The target is a gene transfer agent family protein from Haematobacter.

Target sequence: MANSFLGEVKVVANGSTFTLRLDFNAMCAFEDASGGTSSFDLLARYEVGAIRATEMRLLIWAALQHHHPDTTHETAGDVLSADGAILRRLIAAAAPATPEDAKGRRKKQ

Starting nanobody, numbered sequentially along its chain: QVQLVESGGGSVQAGGSLRLSCAASGNTSAIIVMGWFRQGPGKEREGVASIVPSSDTTYYTDSVKGRFTISQDNAKNTIYLQMNSLKPEDTAMYFCAGFAMERDSSGYQNLKLYWGRGTQVTVSS

Structure prediction before any mutation:
């Protein structure tokens, strides 16, 4: 049950549903697991298409930690294989929506 | 909340130069990465250049290396794109973008992506 208000996306991989969130804790998890590679530098390189496959997998693993803390790097690779656009979807979910496109808030009715 | 406003677009002949500006306002201390994207006719939006303001580290897509320079003026919360040796292929709408790490109402800091409205660059042969 992804919450699109929080910038979450869902993907089905290996018959399971995964919910990803790219927040500050995910950025810290990436830095810790990478041995200190700056997550800011990673995002800047992503913007110009200069991100390596292993870095992309590790960022997806980091984005899985909030909802799926026991997820392995191999599972993050399976998520990437199931949806090669997953990182672009995560970043798009972080973008502000127009008023007509806004979703994820409950309405009174 | 971050607002981004681009300026400096226009028409120029091939070989010419233009300088784009992007002024950030609002919660600018939350910005961690800024960059320029472009979208040409019938093409997908692509990244052109990026900068990490805290370290002044810059990155470029291959097609603009040596011709374009991204820079910043932190006192003005502004980034620039100096575009030299312009080619017709550089014709596009140019967008400023910014990643910010912002605290939401639940107390979590989340990555947010902000876009400017874009400025048109047209390079004629």
């Amino acid at each position: 049950m992804a919450n699109s208000f929080l910038g979450e996306v869902k993907v089905v991989a290996n018959g399971s549903t995964f919910t990803l969130r790219l927040d500050f804790n995910a950025m810290c998890a990436f830095e810790d697991a990478s041995g200190g590679t700056s997550s800011f530098d990673l995002l800047a390189r992503y913007e110009v298409g200069a991100i390596r496959a292993t870095e992309m997998r590790l960022l997806i693993w980091a984005a899985l930690q909030h909802h799926h803390p026991d997820t392995t790097h191999e599972t993050a690779g399976d998520v990437l294989s199931a949806d090669g656009a997953i990182l672009r979807r995560l970043i798009a979910a972080a973008a502000p929506a127009t008023p007509e496109d806004a979703k994820g808030r409950r309405k009174k009715q | 909340q971050v607002q981004l406003v681009e300026s400096g677009g226009g028409s120029v002949q091939a070989g010419g130069s233009l300088r784009l500006s992007c002024a950030a306002s609002g919660n600018t201390s939350a910005i961690i990465v800024m960059g320029w994207f472009r979208q040409g006719p019938g093409k997908e939006r692509e990244g052109v250049a990026s900068i990490v303001p805290s370290s002044d580290t810059t990155y470029y897509t291959d097609s603009v290396k040596g011709r374009f320079t991204i820079s910043q003026d932190n006192a003005k919360n502004t980034i620039y794109l100096q575009m030299n040796s312009l080619k017709p292929e550089d014709t596009a709408m140019y967008f400023c973008a910014g990643f910010a790490m912002e605290r939401d109402s639940s107390g979590y800091q989340n990555l947010k992506l902000y876009w400017g409205r874009g400025t048109q660059v047209t390079v004629s042969s």

All structures and binding effects here come from computation, and none has been checked by experiment.

## Candidate 1

What happens when the binder takes the mutations Tyr59→Val, Phe99→Val and Leu111→Met?

The modelled interaction gets much weaker, so the starting design remains the baseline. There, Tyr59 rests against target Ala44 and Arg45, Phe99 against target Leu43, Glu47 and Ile91, and Leu111 against target Leu22 and Leu43. The candidate cannot be placed reliably, so its contacts are unknown. Trading aromatic rings for small valines probably removes useful packing.

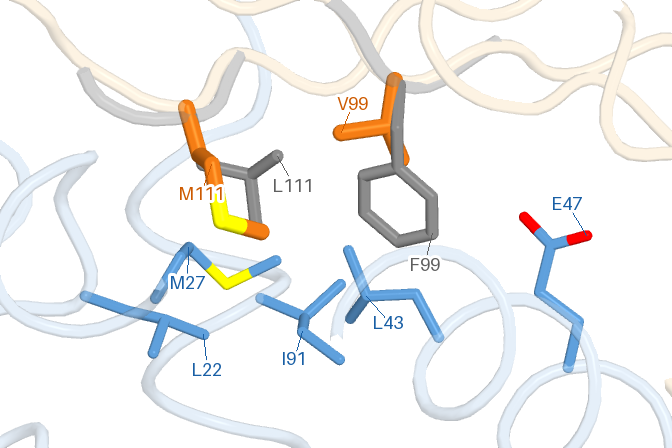
Leu111→Met and Phe99→Val are overlaid on the baseline pose near target Leu22, Leu43 and Ile91, with old side chains gray, new ones orange and target residues blue. The close-ups each come from a single predicted structure, whose polar contacts are dashed; the text follows the consensus of the predictions, so the two can differ.

## Candidate 2

How does the binder respond to Met34→Ile, Ser55→Asp and Tyr108→Lys?

It is expected to be a far weaker binder, with no dependable docking arrangement. The original residues only graze the target: Met34 at Glu47, Ser55 at Asp41, and Tyr108 at Arg21 and His66. Like charges may repel, since Asp55 would lie near target Asp41 and Lys108 near target Arg21.

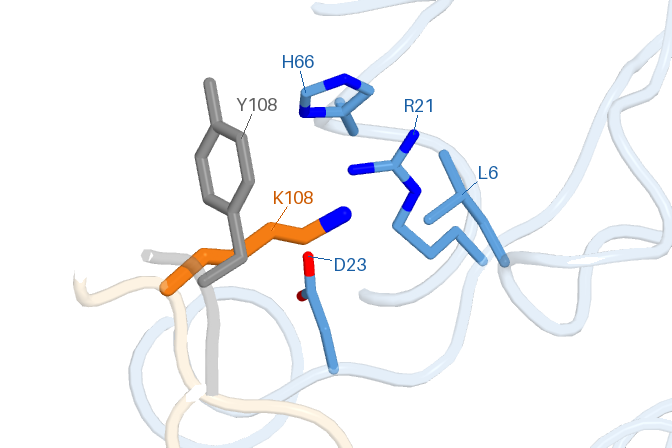
Tyr108→Lys is overlaid on the baseline pose beside target Arg21 and His66.

## Candidate 3

What follows from Tyr59→Asn, Phe99→Ile and Tyr108→Ser?

These mutations are predicted to diminish binding sharply, and the binder's position becomes uncertain. Each removes an aromatic ring. Isoleucine keeps position 99 hydrophobic but may not span target Leu43, Glu47 and Ile91 as phenylalanine does. Losing the Tyr59 ring from target Ala44 and Arg45 could matter just as much.

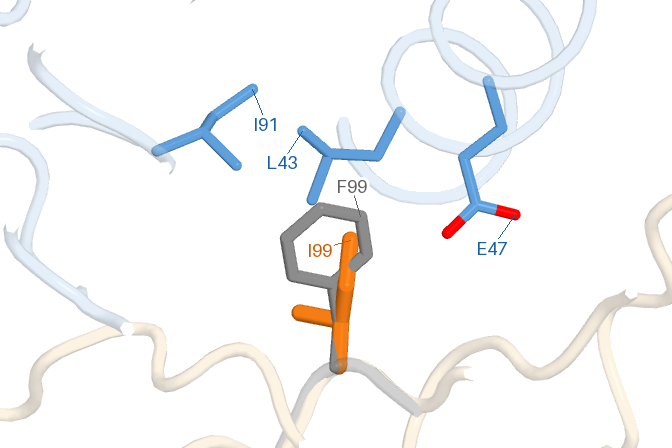
Phe99→Ile is superimposed on the baseline pose near target Leu43, Glu47 and Ile91.

## Candidate 4

What do Val52→Trp, Met101→Ala and Gln109→Met do to the complex?

They are predicted to destabilize it severely, leaving no trustworthy pose. In the baseline, Val52 meets target Phe40, while Met101 and Gln109 meet target Phe24, Gln109 also through a hydrogen bond between backbones. Tryptophan may be too bulky beside Phe40, and alanine offers Phe24 much less surface than methionine.

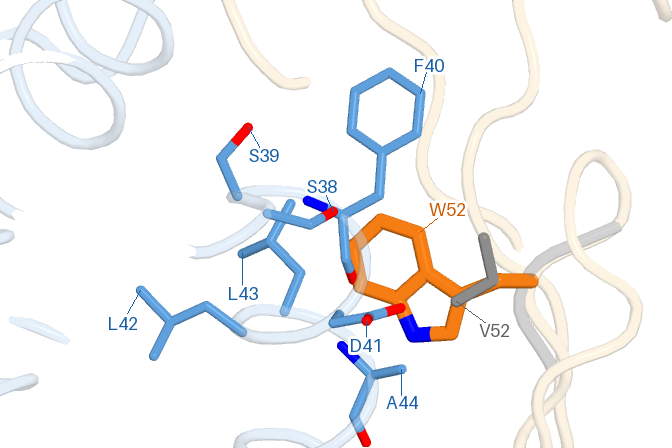
Val52→Trp is overlaid on the baseline pose beside target Phe40, Asp41 and Ala44.

## Candidate 5

How do Tyr59→Phe and Asp104→Asn affect the interaction?

The modelled interaction becomes much weaker, and no clear binding mode emerges. Phenylalanine retains the ring that lies against target Ala44 and Arg45, and Asp104 only brushes target Leu6. The tyrosine hydroxyl might matter, but the baseline contacts do not explain so large a loss.

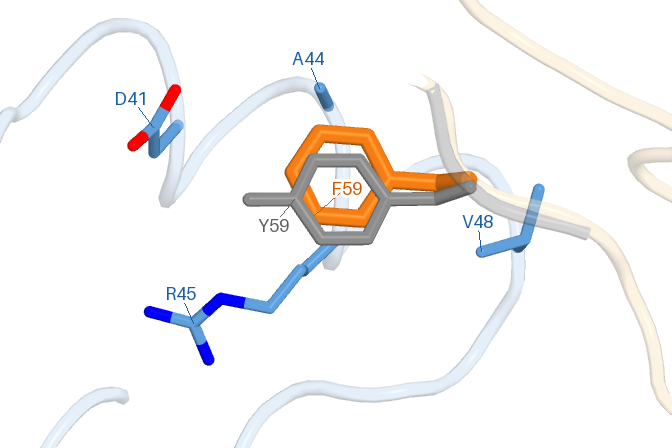
Tyr59→Phe is superimposed on the baseline pose near target Asp41, Ala44 and Arg45.

## Candidate 6

What comes of adding tyrosines through Ser50→Tyr and Asp104→Tyr?

The pair is predicted to diminish binding greatly, and its placement is unresolved. Ser50, in CDR2, sits against target Ala44 and Glu47 and hydrogen-bonds to the Ala44 backbone. A site so close to the target's main chain probably has little room for a ring.

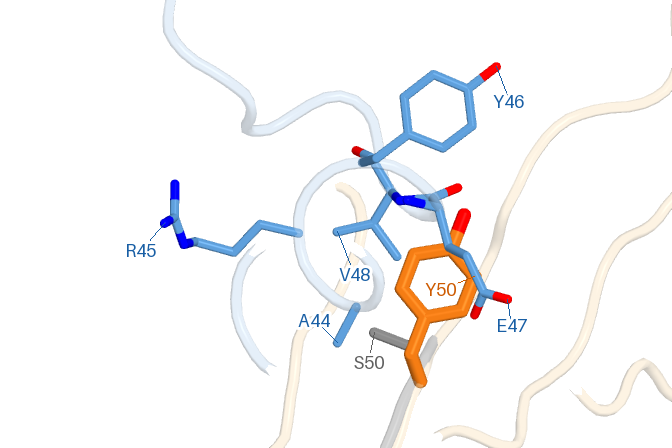
Ser50→Tyr is overlaid on the baseline pose beside target Ala44, Glu47 and Val48.

## Candidate 7

What is the effect of Asn110→Val and Lys112→Tyr in CDR3?

Predicted binding is essentially unchanged, and the baseline stays. Both positions remain peripheral. Position 110 keeps grazing target Leu6 and exchanges Arg21 and Asp23 for Leu22, while position 112 moves from target Phe5 and Ala94 to Ala94 and Ala95. Binder Tyr59 gains a hydrogen bond to target Asp41, without evident net benefit.

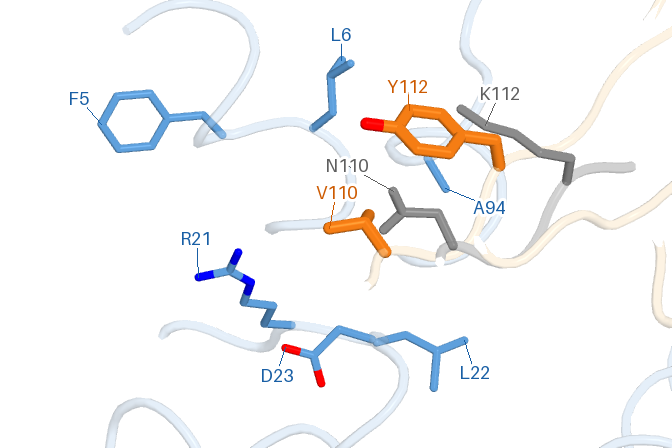
Asn110→Val and Lys112→Tyr appear with target Phe5, Leu6, Leu22 and Ala94.

## Candidate 8

How does a design with Ile32→Val and Leu113→Glu fare?

It is expected to bind about as well as the baseline and is not kept. Val32 preserves the contact with target Phe40. Glu113 forms a salt bridge with target Arg88 and leans on Ile91, replacing a backbone hydrogen bond to Ala94 and packing against Ala95. The binder shifts, gaining and losing contacts elsewhere, so the changes may cancel.

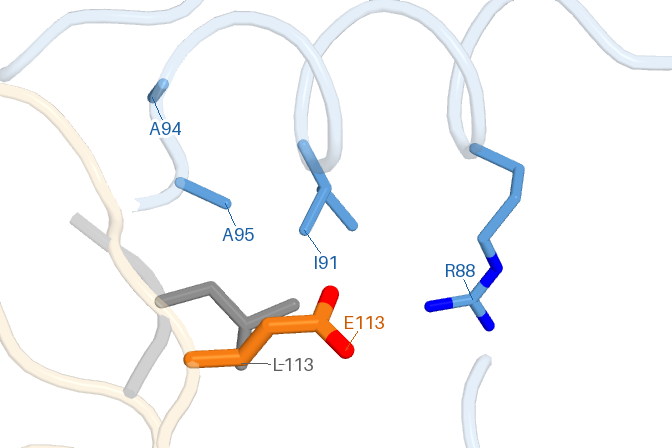
Leu113→Glu is shown with target Arg88, Ile91, Ala94 and Ala95.

## Candidate 9

What happens when Ile32→Val is paired with Lys112→Tyr?

This combination is predicted to boost binding and becomes the baseline. Val32 still meets target Phe40. Where lysine only skimmed target Phe5 and Ala94, Tyr112 settles against Asn3, Ala94 and Pro96, and binder Tyr59 gains a hydrogen bond to target Asp41. An aromatic face suits a proline ring, which may help. Neither mutation gave a gain with its earlier partner, so context appears to matter.

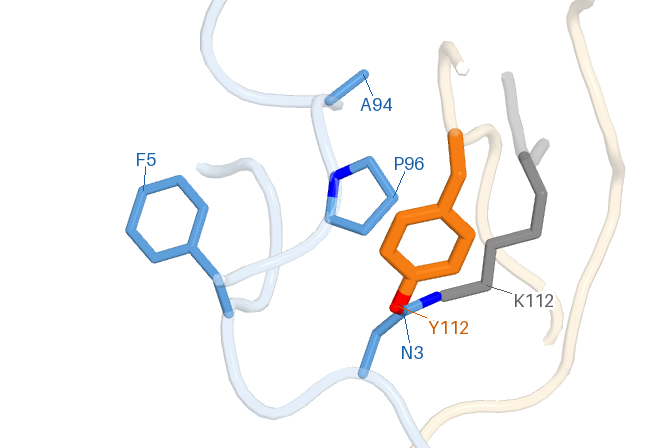
Lys112→Tyr is shown with target Asn3, Phe5, Ala94 and Pro96.

## Candidate 10

Where do Tyr108→Asp and Tyr112→Phe take the new baseline?

The modelled interaction gets far weaker. Tyr108 now rests against target His66, whereas Asp108 merely brushes target Arg21. Phe112 leaves target Asn3, Ala94 and Pro96 for Phe5, and the binder shifts, separating its Ser50 from target Glu47. Lost packing at either mutated position could be responsible.

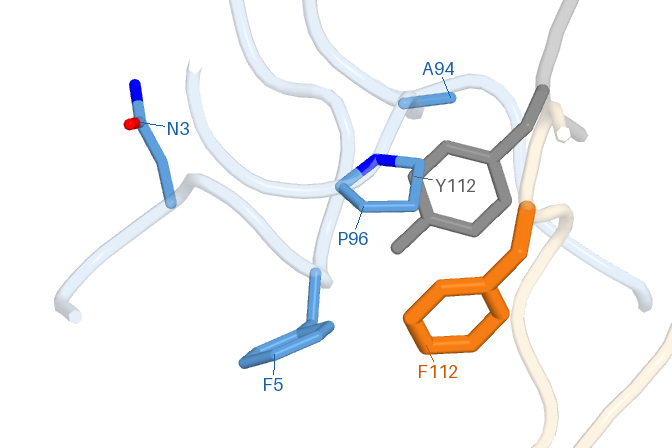
Tyr112→Phe appears with target Asn3, Phe5, Ala94 and Pro96.

## Candidate 11

What results from Tyr59→Arg and Leu111→Ile?

They are predicted to destabilize the complex greatly, with no reliable geometry. Tyr59 hydrogen-bonds to target Asp41 and lies along Ala44 and Arg45, where another arginine might be repelled. Leu111 nestles among target Leu22, Met27 and Leu43, with a backbone hydrogen bond to Leu22. Isoleucine branches nearer the backbone and may fit differently.

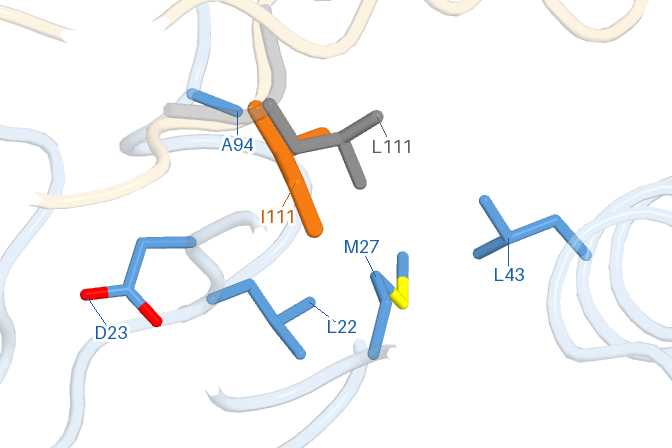
Leu111→Ile is overlaid on the baseline pose near target Leu22, Met27 and Leu43.

## Candidate 12

How does the binder take Val52→Ala with Tyr112→Trp?

This candidate is expected to be a much weaker binder, and its orientation is uncertain. Alanine may be too short to reach target Phe40 as Val52 does. Tryptophan, though aromatic, may be too large for tyrosine's place among target Asn3, Ala94 and Pro96.

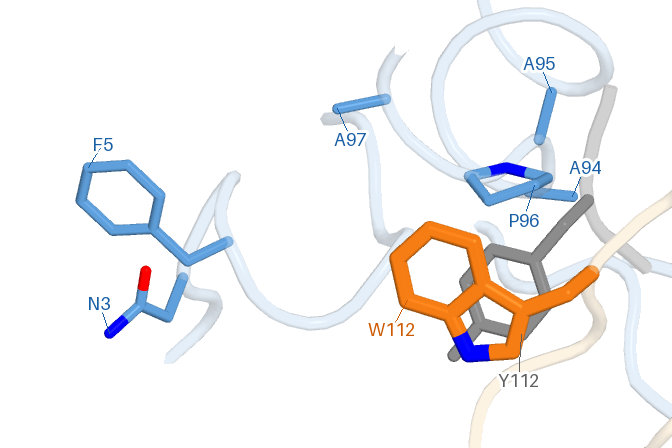
Tyr112→Trp is shown with target Asn3, Ala94 and Pro96.

## Candidate 13

What do Ser50→Ala, Tyr59→Asn and Tyr112→Arg do together?

The set is predicted to diminish binding steeply and yields no convincing pose. Alanine lacks the hydroxyl with which Ser50 can bond to the backbone of target Ala44. The other mutations remove the rings lying against target Arg45 and Pro96, respectively. Any of these losses could contribute.

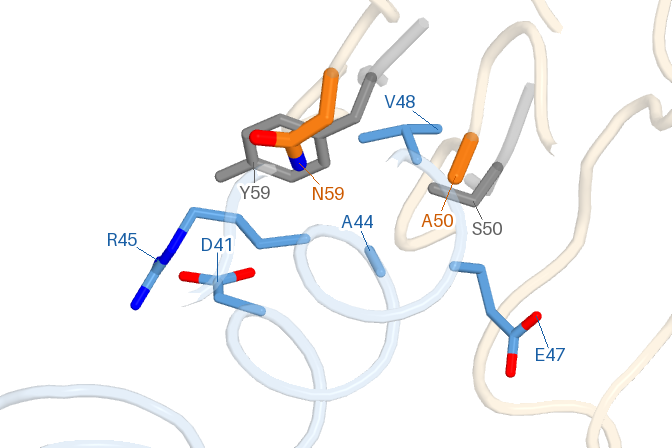
Tyr59→Asn and Ser50→Ala appear with target Asp41, Ala44, Arg45 and Glu47.

## Candidate 14

What is the outcome of Val52→Tyr, Phe99→Tyr and Tyr114→Asn?

The modelled interaction is much weaker, and the new contacts cannot be assigned. Tyr52 may crowd target Phe40, as suspected for tryptophan. Asn114 gives up the ring that meets target Pro96, while Tyr99 would add a hydroxyl near target Glu47. Their separate effects are unknown.

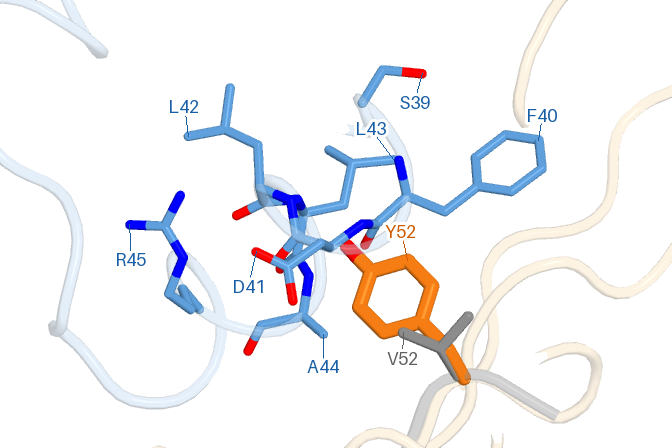
Val52→Tyr is superimposed on the baseline pose beside target Phe40, Asp41 and Ala44.

## Candidate 15

How do Ala100→Val and Leu113→Thr compare with the baseline?

Predicted binding stays about level, so neither is carried forward. Position 100 has no persistent target contact with either side chain. Leu113 leans on target Ile91, while Thr113 only grazes Ile91, Ala94 and Ala95. Binder Ser50 and Leu111 lose their packing against target Glu47 and Leu22, respectively, suggesting that these particular contacts are dispensable.

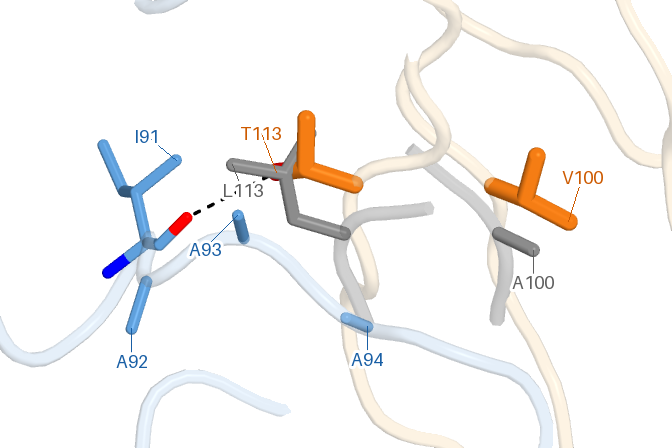
Leu113→Thr and Ala100→Val are shown with target Ile91 through Ala94.

## Candidate 16

What happens with Ser55→Lys, Phe99→Tyr and Leu113→Phe?

They are predicted to stabilize the complex, and all enter the baseline. Ser55 had no lasting contact, but Lys55 forms a salt bridge with target Asp41. Tyr99 keeps the packing against target Glu47 and Ile91, exchanges Leu43 for Ala95, and hydrogen-bonds to Glu47. Position 113 trades packing against target Ile91 for a backbone hydrogen bond with Pro96.

The binder shifts, bringing its Val52 and Thr57 to target Asp41 and its Gln1 to target Pro99, while its Met101 and Gln109 lose interactions with target Phe24. Better pairing with the acidic residues plausibly helps, though no mutation is isolated. Tyr99 was also in candidate 14, so the loss there likely involved its companions.

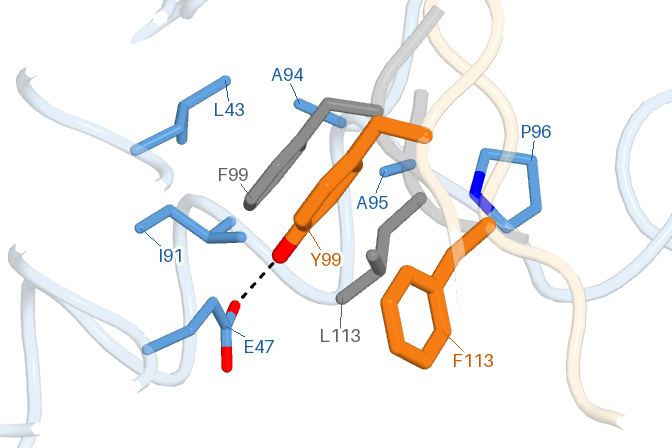
Phe99→Tyr and Leu113→Phe appear with target Glu47, Ile91, Ala95 and Pro96.

## Candidate 17

What do Val32→Pro and Ser106→His bring?

The modelled interaction gets stronger, making this the baseline. Pro32 rests against target Phe40 as valine did. Ser106 skimmed target Arg106 and Lys107, while His106 has no consistent partner. As the binder shifts, its Tyr114 gains target Thr98, but its Gln1, Val52 and Tyr59 lose packing against target Pro99, Phe40 and Asp41, respectively. Proline may stiffen CDR1 in a useful shape, but the contacts alone do not explain the gain.

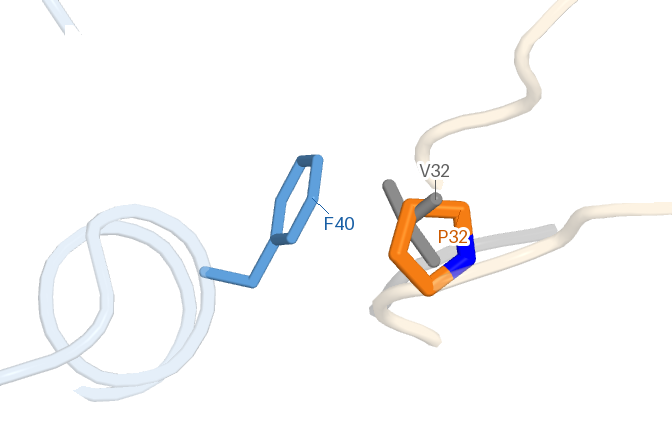
Val32→Pro is shown beside target Phe40.

## Candidate 18

How does the complex respond to Ser50→Asp and Gln109→Ile?

The mutations are predicted to destabilize it severely, leaving the binder without a credible placement. Gln109 has no regular target contact in this baseline, so suspicion falls on position 50. Aspartate would probably bury a charge where serine hydrogen-bonds to the backbone of target Ala44.

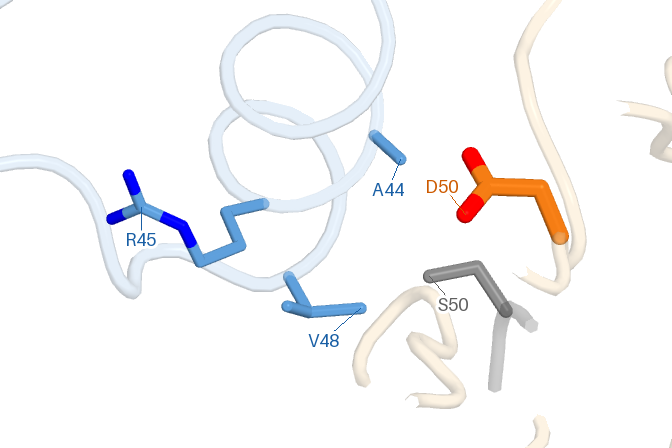
Ser50→Asp is overlaid on the baseline pose near target Ala44, Arg45 and Val48.

## Candidate 19

What follows from Leu111→Ile and Tyr114→Thr?

The result is expected to be a far weaker binder. Position 111 moves from target Ala95 to Leu22, Met27 and Phe40, while position 114 loses target Thr98. The binder shifts, pulling its Val52 and Lys55 off target Asp41 and breaking the salt bridge. The new hydrophobic contacts apparently cannot make up for these losses.

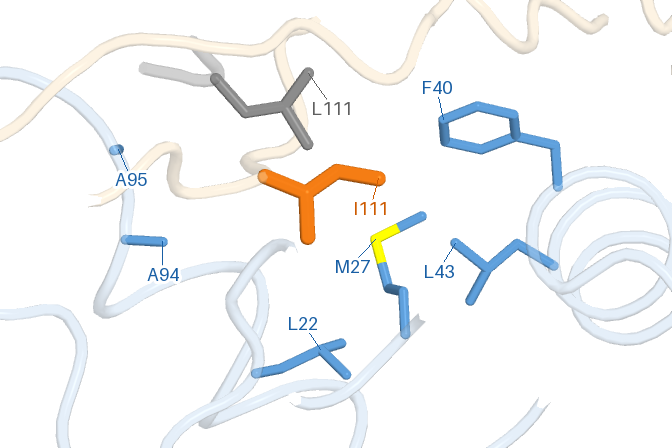
Leu111→Ile appears with target Leu22, Met27, Phe40 and Ala95.

## What the target wants from a binder

Candidate 17 is the best design overall and is predicted to bind far more strongly than the start. Relative to that sequence, it carries Ile32→Pro, Ser55→Lys, Phe99→Tyr, Ser106→His, Lys112→Tyr and Leu113→Phe, and its interface is modelled with confidence.

Final sequence: QVQLVESGGGSVQAGGSLRLSCAASGNTSAIPVMGWFRQGPGKEREGVASIVPSKDTTYYTDSVKGRFTISQDNAKNTIYLQMNSLKPEDTAMYFCAGYAMERDSHGYQNLYFYWGRGTQVTVSS

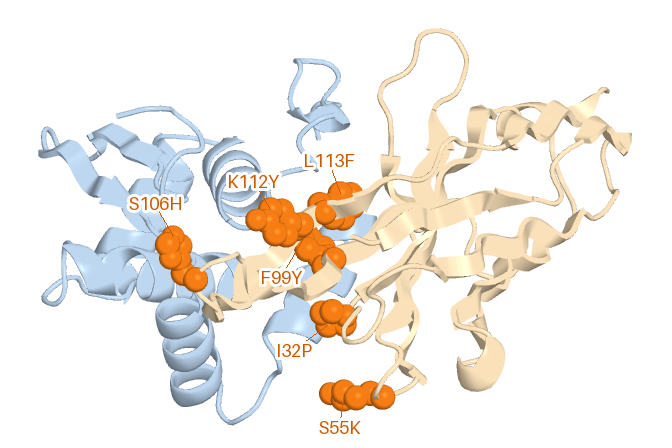
The whole final complex shows the target in pale blue and the binder in pale orange, with side chains that differ from the start as orange spheres.

The predictions favor a binder that covers the target's helical surface from Phe40 to Glu47 and supplies partners for its acidic side chains. Target Asp41 takes a positive charge from binder Lys55, hydrogen bonds from Thr57 and Tyr59, and packing from Val52. Target Glu47 meets binder Phe37 and hydrogen-bonds with Tyr99, whose ring also covers target Leu43, Ile91 and Ala95. Compact nonpolar residues, binder Pro32 and Val33, suit target Phe40. The small, polar Ser50 fits against the backbone of target Ala44, while Tyr59 lies across Ala44 and Arg45.

They also favor hydrophobic and aromatic residues along the target loop that begins at Ala95. Binder Leu111, Tyr112, Tyr114 and Trp115 meet target Ala95, Pro96, Thr98 and the nearby Asp101, respectively. Binder position 113 bonds to target Pro96 through its backbone, which may explain its tolerance of varied side chains.

Because mutations always came in groups, the cautions for individual binder positions are inferences. The predictions favor keeping Ser50, Val52, Tyr59, Tyr108, Leu111, Tyr112 and Tyr114, since even the conservative replacements tried among them accompanied large losses. They weigh against bulky residues at 50 or 52, negative charge at 50 or 55, and a small aliphatic side chain in place of the ring at 99.